Q: What surface of the target does the binder cover?

A: A face of beta strands and the loops beside it, on a bacterial DUF3168 domain-containing protein. The helical, 72-residue minibinder meets it mainly through its N-terminal loop and first two helices. All structures and binding effects here are computed, and none is measured.

Q: The target sequence is: MPAPNLAELYQTLRTAILGNAGVVALLSSNTAVYQEVSAVVRIEPPAVFLRIVAENAQTQITALGKWRPALRLTIVAQSADRCRAIEAALQAVLDIPRTVGSPLTGATLRIESLEQVDAIEGGSFLSADQSTVTTLETIWNCSVRAV

The starting binder is: EIHLGFLLFVQRARAAGVTPEEFARIDELFARNPEIYAEFLRRFRRPSDSARAERREGRRALRFARRELRRQ

Modelled complex:
Amino acid sequence: MPAPNLAELYQTLRTAILGNAGVVALLSSNTAVYQEVSAVVRIEPPAVFLRIVAENAQTQITALGKWRPALRLTIVAQSADRCRAIEAALQAVLDIPRTVGSPLTGATLRIESLEQVDAIEGGSFLSADQSTVTTLETIWNCSVRAV
Amino acid sequence: EIHLGFLLFVQRARAAGVTPEEFARIDELFARNPEIYAEFLRRFRRPSDSARAERREGRRALRFARRELRRQ
């Protein structure tokens, strides 16, 4: 059974997000998508933080190399309205209908479906420079096939 | 700019009662004291497998940050 390549999944998603001009126009830079274990200490909002939640049992169930990780994309921005604008832009890039071919592929994997299933609003906080920071955690179901 | 690890911690441990003003003071503490931020992250190096364990480690990390803030 092939082992899931989580680093490749992250990079495939990051490339899709940062390759979209509509999303990048809403972010602080064309690099503002980060991984949970990133070495980046401080960030400039708006930004997106991506976490892949892969349960070991689910990632190894199918002999066909198919698995269903959950994704958490946390949006960090100056207001709830800006978080929702970024959410909508992410939906436009990442919503992959199951009935259309796979638009997102890496070297050894193909994302066959990606659907947002929840969003959890965070509070508003002040940074050290007195800028407001708000979070929105979006939760996505993902179906991935090894190729 | 803002400390990503602290922001994500507060977002995930939302019942911790961190006010916007306290957040700003701890964010500044971390900016002035990178070693304290590194220690905070070590205390909150949490498994995502158990919500109970995550909450417990979160409370410990927040108490550490509040203690360091008081020492300033």

Take that binder as the baseline, replacing it whenever a mutant ranks higher. What does I2F + D27Q do?

A: The mutant ranks far lower, with no reliable binding pose. In the baseline, Ile2 of the N-terminal loop pairs its backbone with target Ile43 and nestles against Pro45, Ser127 and Val133. Asp27, in helix 2, hydrogen-bonds to the backbone of target Ala128. A ring may crowd the first site, or a longer side chain may overshoot the second.

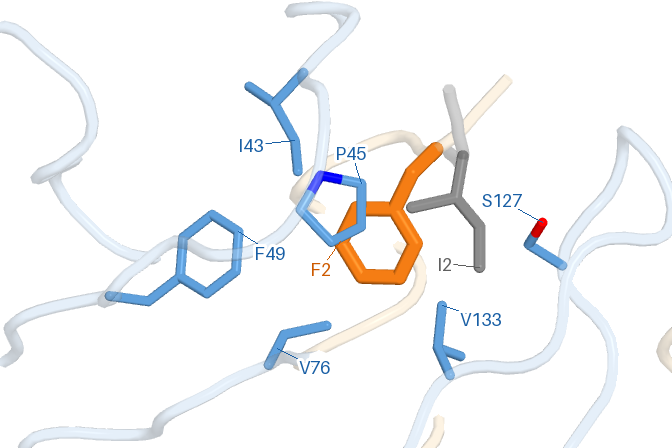
I2F near target Ile43, Pro45, Ser127 and Val133, with the old side chain gray, the new one orange and target residues blue. Each close-up shows one of several predicted models, with close polar atoms joined by dashes; the description keeps to bonds found in a majority of the models.

Q: And E1F + A24M?

A: The modelled interaction is about as strong as before, so the baseline stays. Phe1 still lies against target Arg42 but gives up Glu1's salt bridge to it and the backbone hydrogen bond to target Glu44. Met24, in helix 2, keeps alanine's backbone bond to target Leu126 and also reaches Ser127 and Gln130. Gains and losses may cancel.

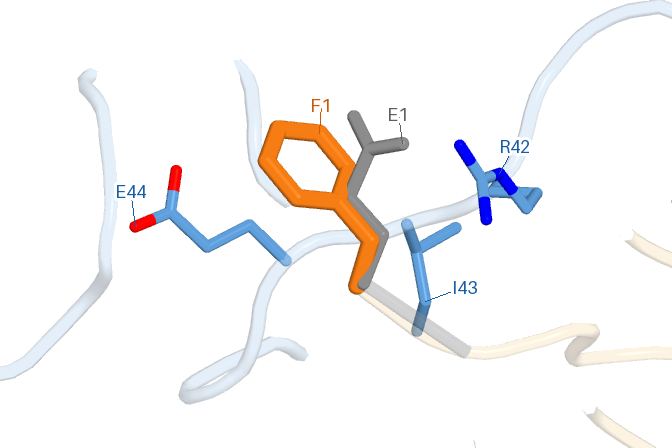
E1F beside target Arg42, Ile43 and Glu44.

Q: What about F23A + S48E?

A: It is predicted to bind much more weakly, and its placement is uncertain. Phe23 in helix 2 rests on target Phe125 and Leu126, while the loop residue Ser48 only grazes target Arg51. Stripping the ring from that hydrophobic patch is the likelier cause, though the changes come together.

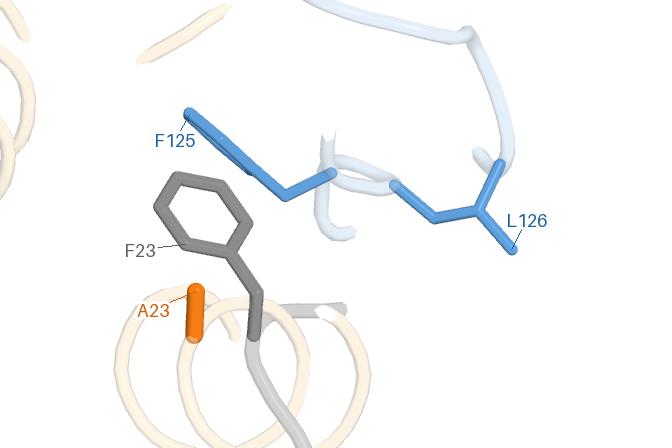
F23A with target Phe125 and Leu126.

Q: How does F23Y + E28W fare?

A: It ranks far lower, without a dependable pose. Tyrosine adds a polar hydroxyl to the ring that meets target Phe125 and Leu126. Tryptophan adds bulk to helix 2 where Glu28 hardly reaches target Ala128. Either could be responsible.

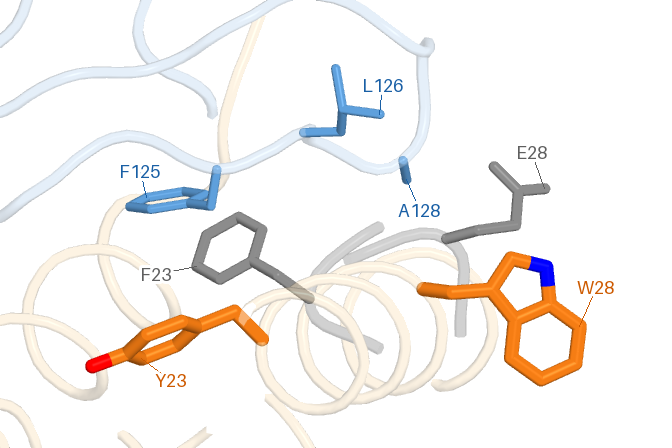
F23Y + E28W with target Phe125, Leu126 and Ala128.

Q: What happens with E1Q + L4Y?

A: The modelled interaction gets weaker. Gln1 loses the salt bridge to target Arg42, though it forms a backbone hydrogen bond there. In helix 1, Leu4 touches target Tyr34, Ile43 and Phe49 and pairs its backbone with Val41. Tyr4 keeps only Phe49 of these and adds Val76, while the binder's Leu7 loses target Val133. The larger ring may shift how the helix sits.

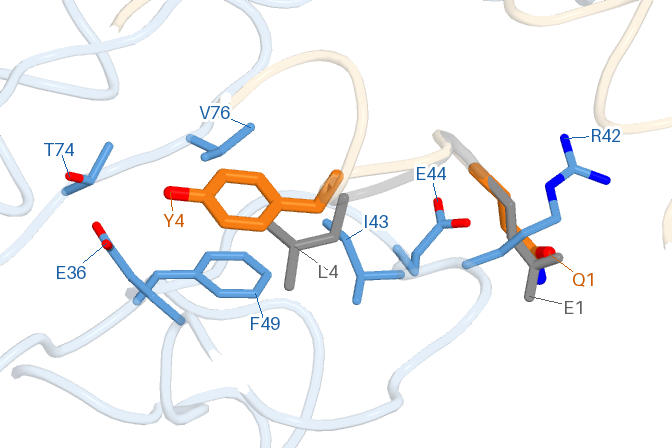
E1Q + L4Y among target Arg42, Ile43, Glu44, Phe49 and Val76.

Q: And Q11L + D27K?

A: This is expected to be a much weaker binder, with no trustworthy pose. Gln11 in helix 1 lies on target Thr135 and hydrogen-bonds to Glu137, which leucine's side chain cannot do. Lysine likewise cannot accept a hydrogen bond from the backbone of target Ala128 as aspartate can. Either loss could matter.

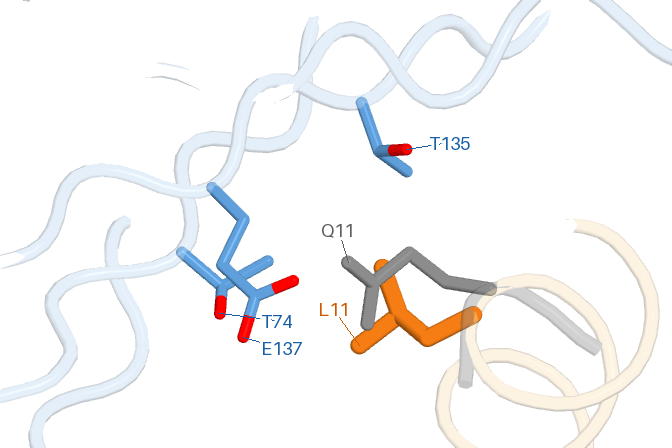
Q11L near target Thr74, Thr135 and Glu137.

Q: What does L4F + V18Y give?

A: A lower rank, and no pose clear enough to interpret. Phe4 puts another ring where leucine fits between target Ile43 and Phe49, so crowding is plausible. But Tyr18 also enlarges a loop residue that just brushes target Phe125, and may contribute.

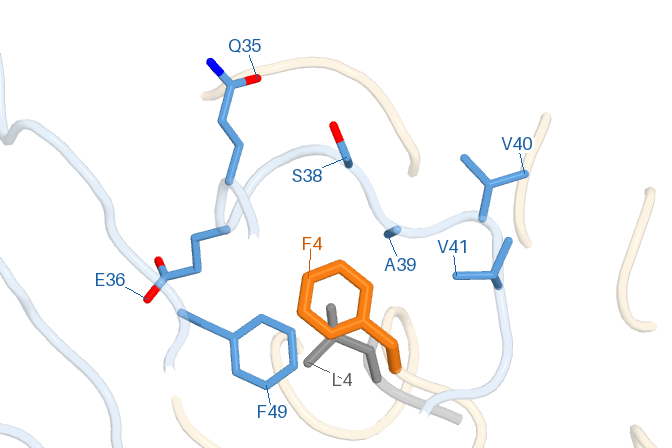
L4F near target Glu36, Val40, Val41 and Phe49.

Q: What about V10L alone?

A: It is expected to reduce affinity, and the pose becomes uncertain. Val10 in helix 1 sits against target Phe125. Leucine is also hydrophobic but longer and differently branched, which suggests that shape matters here.

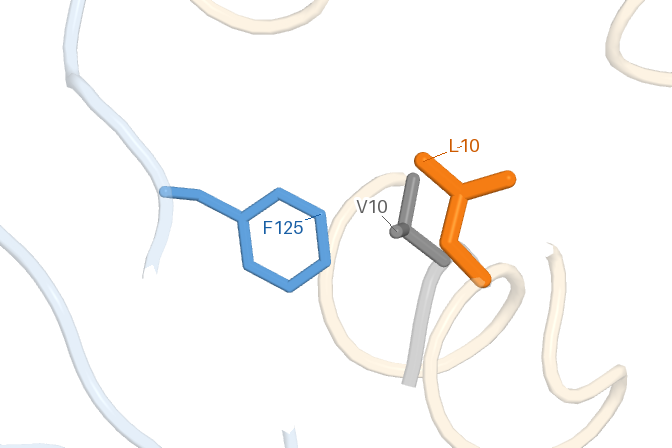
V10L beside target Phe125.

Q: How does E1Q + D27L do?

A: It is predicted to bind far more weakly and finds no convincing pose. Gln1 removes the charge facing target Arg42, and Leu27 cannot hydrogen-bond to the backbone of target Ala128. Phe1 loses the same salt bridge in a mutant that holds its rank, so suspicion falls on position 27, although it never changes alone.

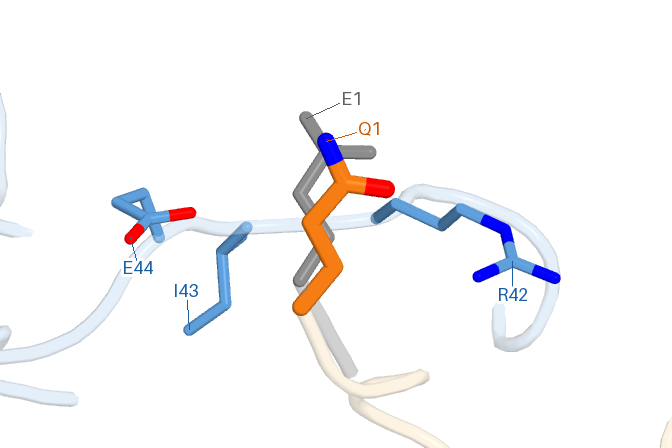
E1Q with target Arg42, Ile43 and Glu44.

Q: And L4Y + L7R?

A: The mutant ranks far lower, with its position on the target unresolved. Leu7 in helix 1 covers target Val76, Val133 and Thr135. Arginine would push a charge into that largely nonpolar patch, probably compounding any crowding from Tyr4.

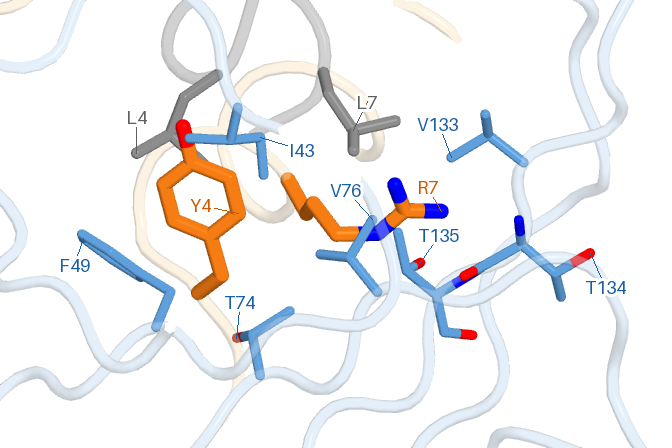
L4Y + L7R laid onto the baseline's pose, near target Ile43, Phe49, Val76, Val133 and Thr135.

Q: What does Q11K do by itself?

A: The modelled interaction gets much weaker, and no reliable pose emerges. Lysine might seem a natural partner for target Glu137, but Gln11 both hydrogen-bonds to that residue and lies against Thr135. Together with the leucine mutant, this suggests a site suited to a neutral polar group of glutamine's reach.

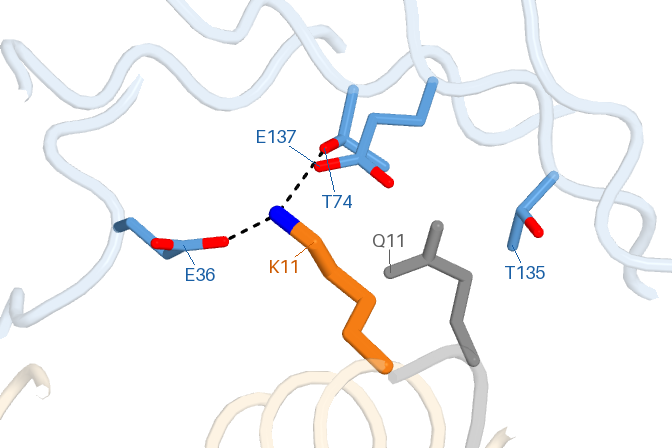
Q11K near target Glu36, Thr74, Thr135 and Glu137.

Q: What about E1M + L4A?

A: It is predicted to bind more tightly and becomes the baseline. Met1 lies along target Arg42, Ile43 and Glu44 and keeps the backbone bond to Glu44. It gives up the salt bridge but also removes a negative charge next to Glu44. Ala4 touches only target Phe49.

Elsewhere, the binder's Arg14 and Glu54 gain salt bridges to target Glu137 and Arg72 respectively, and its Ser48 gains a backbone hydrogen bond to target Arg51, while its Gln11 stops resting on target Thr135. A smaller residue 4 may let the binder settle differently, but neither change can take the credit alone.

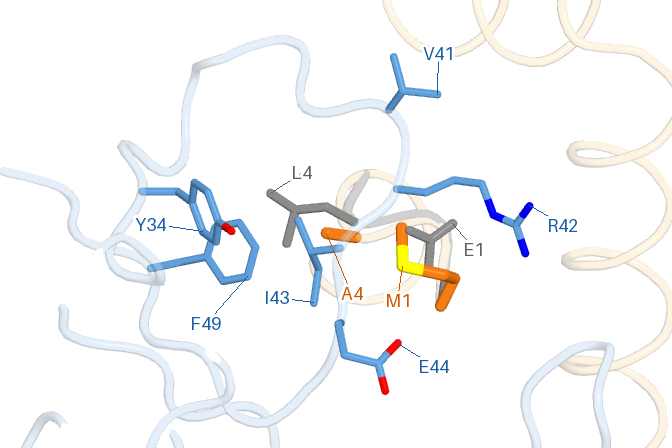
E1M + L4A among target Tyr34, Val41, Arg42, Ile43, Glu44 and Phe49.

Q: How does F23Y + P47G compare with that baseline?

A: It ranks lower. Tyr23 keeps target Phe125 and reaches Leu126, but the binder's Val18 and Pro20 both lose Phe125, and new hydrogen bonds elsewhere do not compensate. Gly47 drops proline's faint contact with target Arg51 and may loosen its loop. Both Tyr23 mutants rank lower, hinting that the hydroxyl disturbs this hydrophobic cluster.

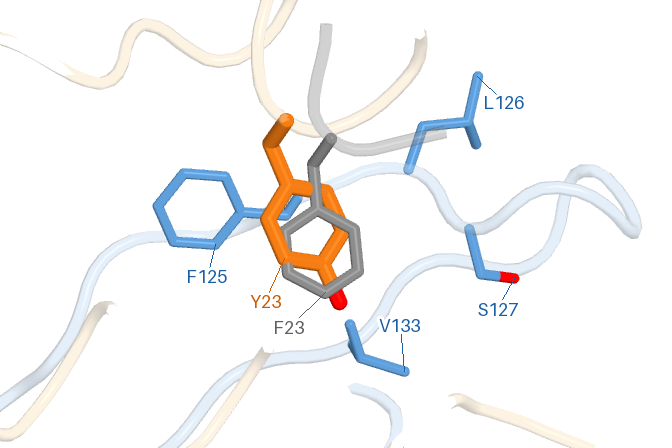
F23Y near target Phe125, Leu126, Ser127 and Val133.

Q: And L8P?

A: A large drop in affinity is expected, with no well-defined pose. Leu8 lies against target Glu36, Phe49 and Thr74. Proline shortens that side chain and lacks the backbone NH that helices use, so it probably distorts helix 1 too.

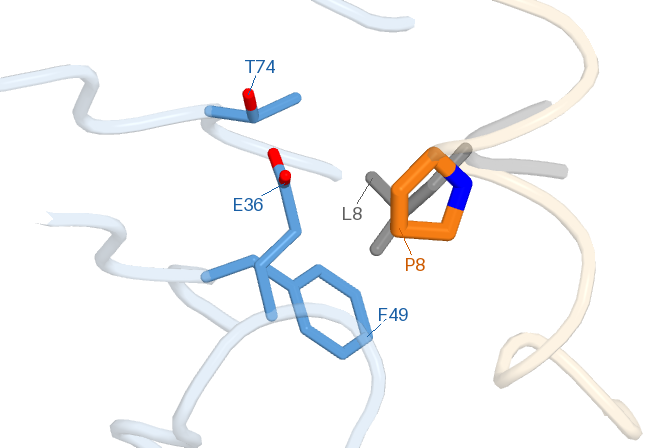
L8P with target Glu36, Phe49 and Thr74.

Q: What happens with A51L + L62I?

A: The modelled interaction gets stronger, and both changes join the baseline. Both sit in helix 4, where neither original residue steadily touches the target. Leu51 gains a backbone hydrogen bond to target Glu55, Ile62 stays out of contact, and the binder's Leu7 loses target Val133. These small shifts do not clearly explain the gain.

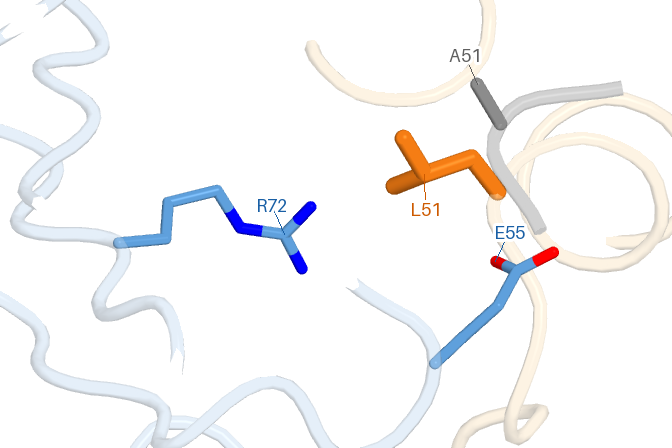
A51L near target Glu55 and Arg72.

Q: What about F9M?

A: It is expected to enhance affinity and is carried forward. Neither phenylalanine nor methionine at this helix 1 position makes lasting contact with the target, so contacts offer no explanation. An effect on the binder's own packing is possible.

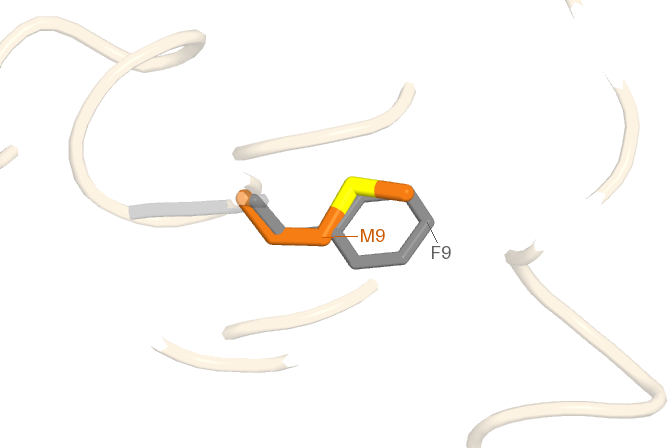
F9M, with no target residue close enough to be drawn.

Q: How does F23M + A31D fare?

A: It ranks about the same, so the baseline stays. Met23 keeps the contact with target Phe125. Asp31 in helix 2 adds a salt bridge to target Arg42, where alanine has no steady contact, and the binder's Ile2 loses target Pro45. Methionine seems an adequate hydrophobic substitute, unless the salt bridge masks a cost.

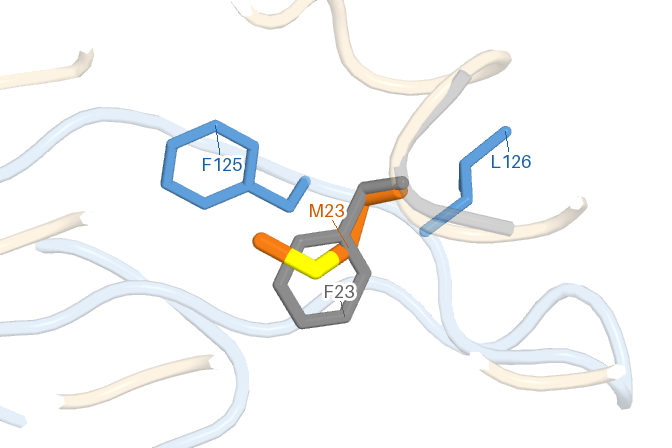
F23M beside target Phe125 and Leu126.

Q: And E28A?

A: Predicted binding is essentially unchanged, and the change is not kept. Glutamate and alanine alike only skim target Ala128, so the charge at this edge seems to contribute little.

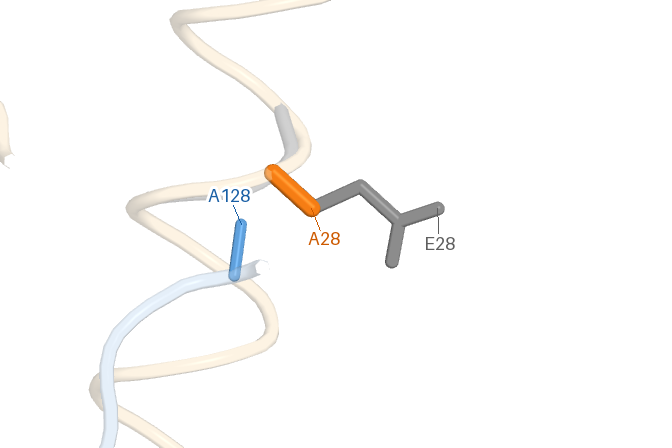
E28A beside target Ala128.

Q: Which design is best overall?

A: The one carrying E1M + L4A + F9M + A51L + L62I, which ranks far above the start and has a confidently predicted interface. In its model, Leu7 again touches target Val133, and Leu51's bond to target Glu55 does not persist.

Its sequence is: MIHAGFLLMVQRARAAGVTPEEFARIDELFARNPEIYAEFLRRFRRPSDSLRAERREGRRAIRFARRELRRQ

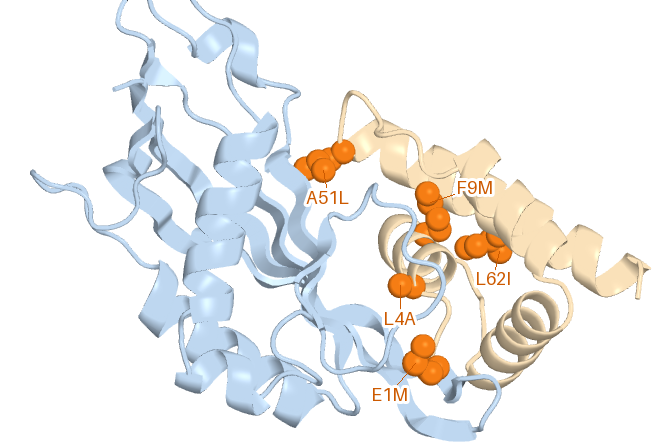
The whole final complex, with the target pale blue, the binder pale orange and side chains that differ from the start as orange spheres.

Q: What does this target want from a binder?

A: The predictions favor an intact helix 1 laying nonpolar side chains across the strands: Leu7 on target Val76 and Val133, Leu8 on target Phe49 and Thr74, and a small Ala4 beside Phe49. Ahead of the helix, they favor Met1 along target Arg42 to Glu44, and Ile2 paired with the backbone of target Ile43. Target Phe125 suits a hydrophobic cluster of the binder's Val10, Val18, Pro20 and Phe23, with methionine apparently tolerated at 23.

The favored polar contacts are Gln11 with target Thr135 and Glu137, Asp27 with the backbone of target Ala128, and Ala24's backbone with target Leu126. Salt bridges complete the interface, from Arg12 to target Glu36, Arg14 to target Glu137, and Glu54 to target Arg51 and Arg72.

The clearest things to avoid in the binder are proline at 8, leucine at 10 and lysine at 11. Paired changes also argue, less directly, against rings at 2 or 4, a charge at 7, alanine or tyrosine at 23, and replacing Asp27. Positions with no steady target contact also deserve attention, since F9M raises predicted affinity from one of them.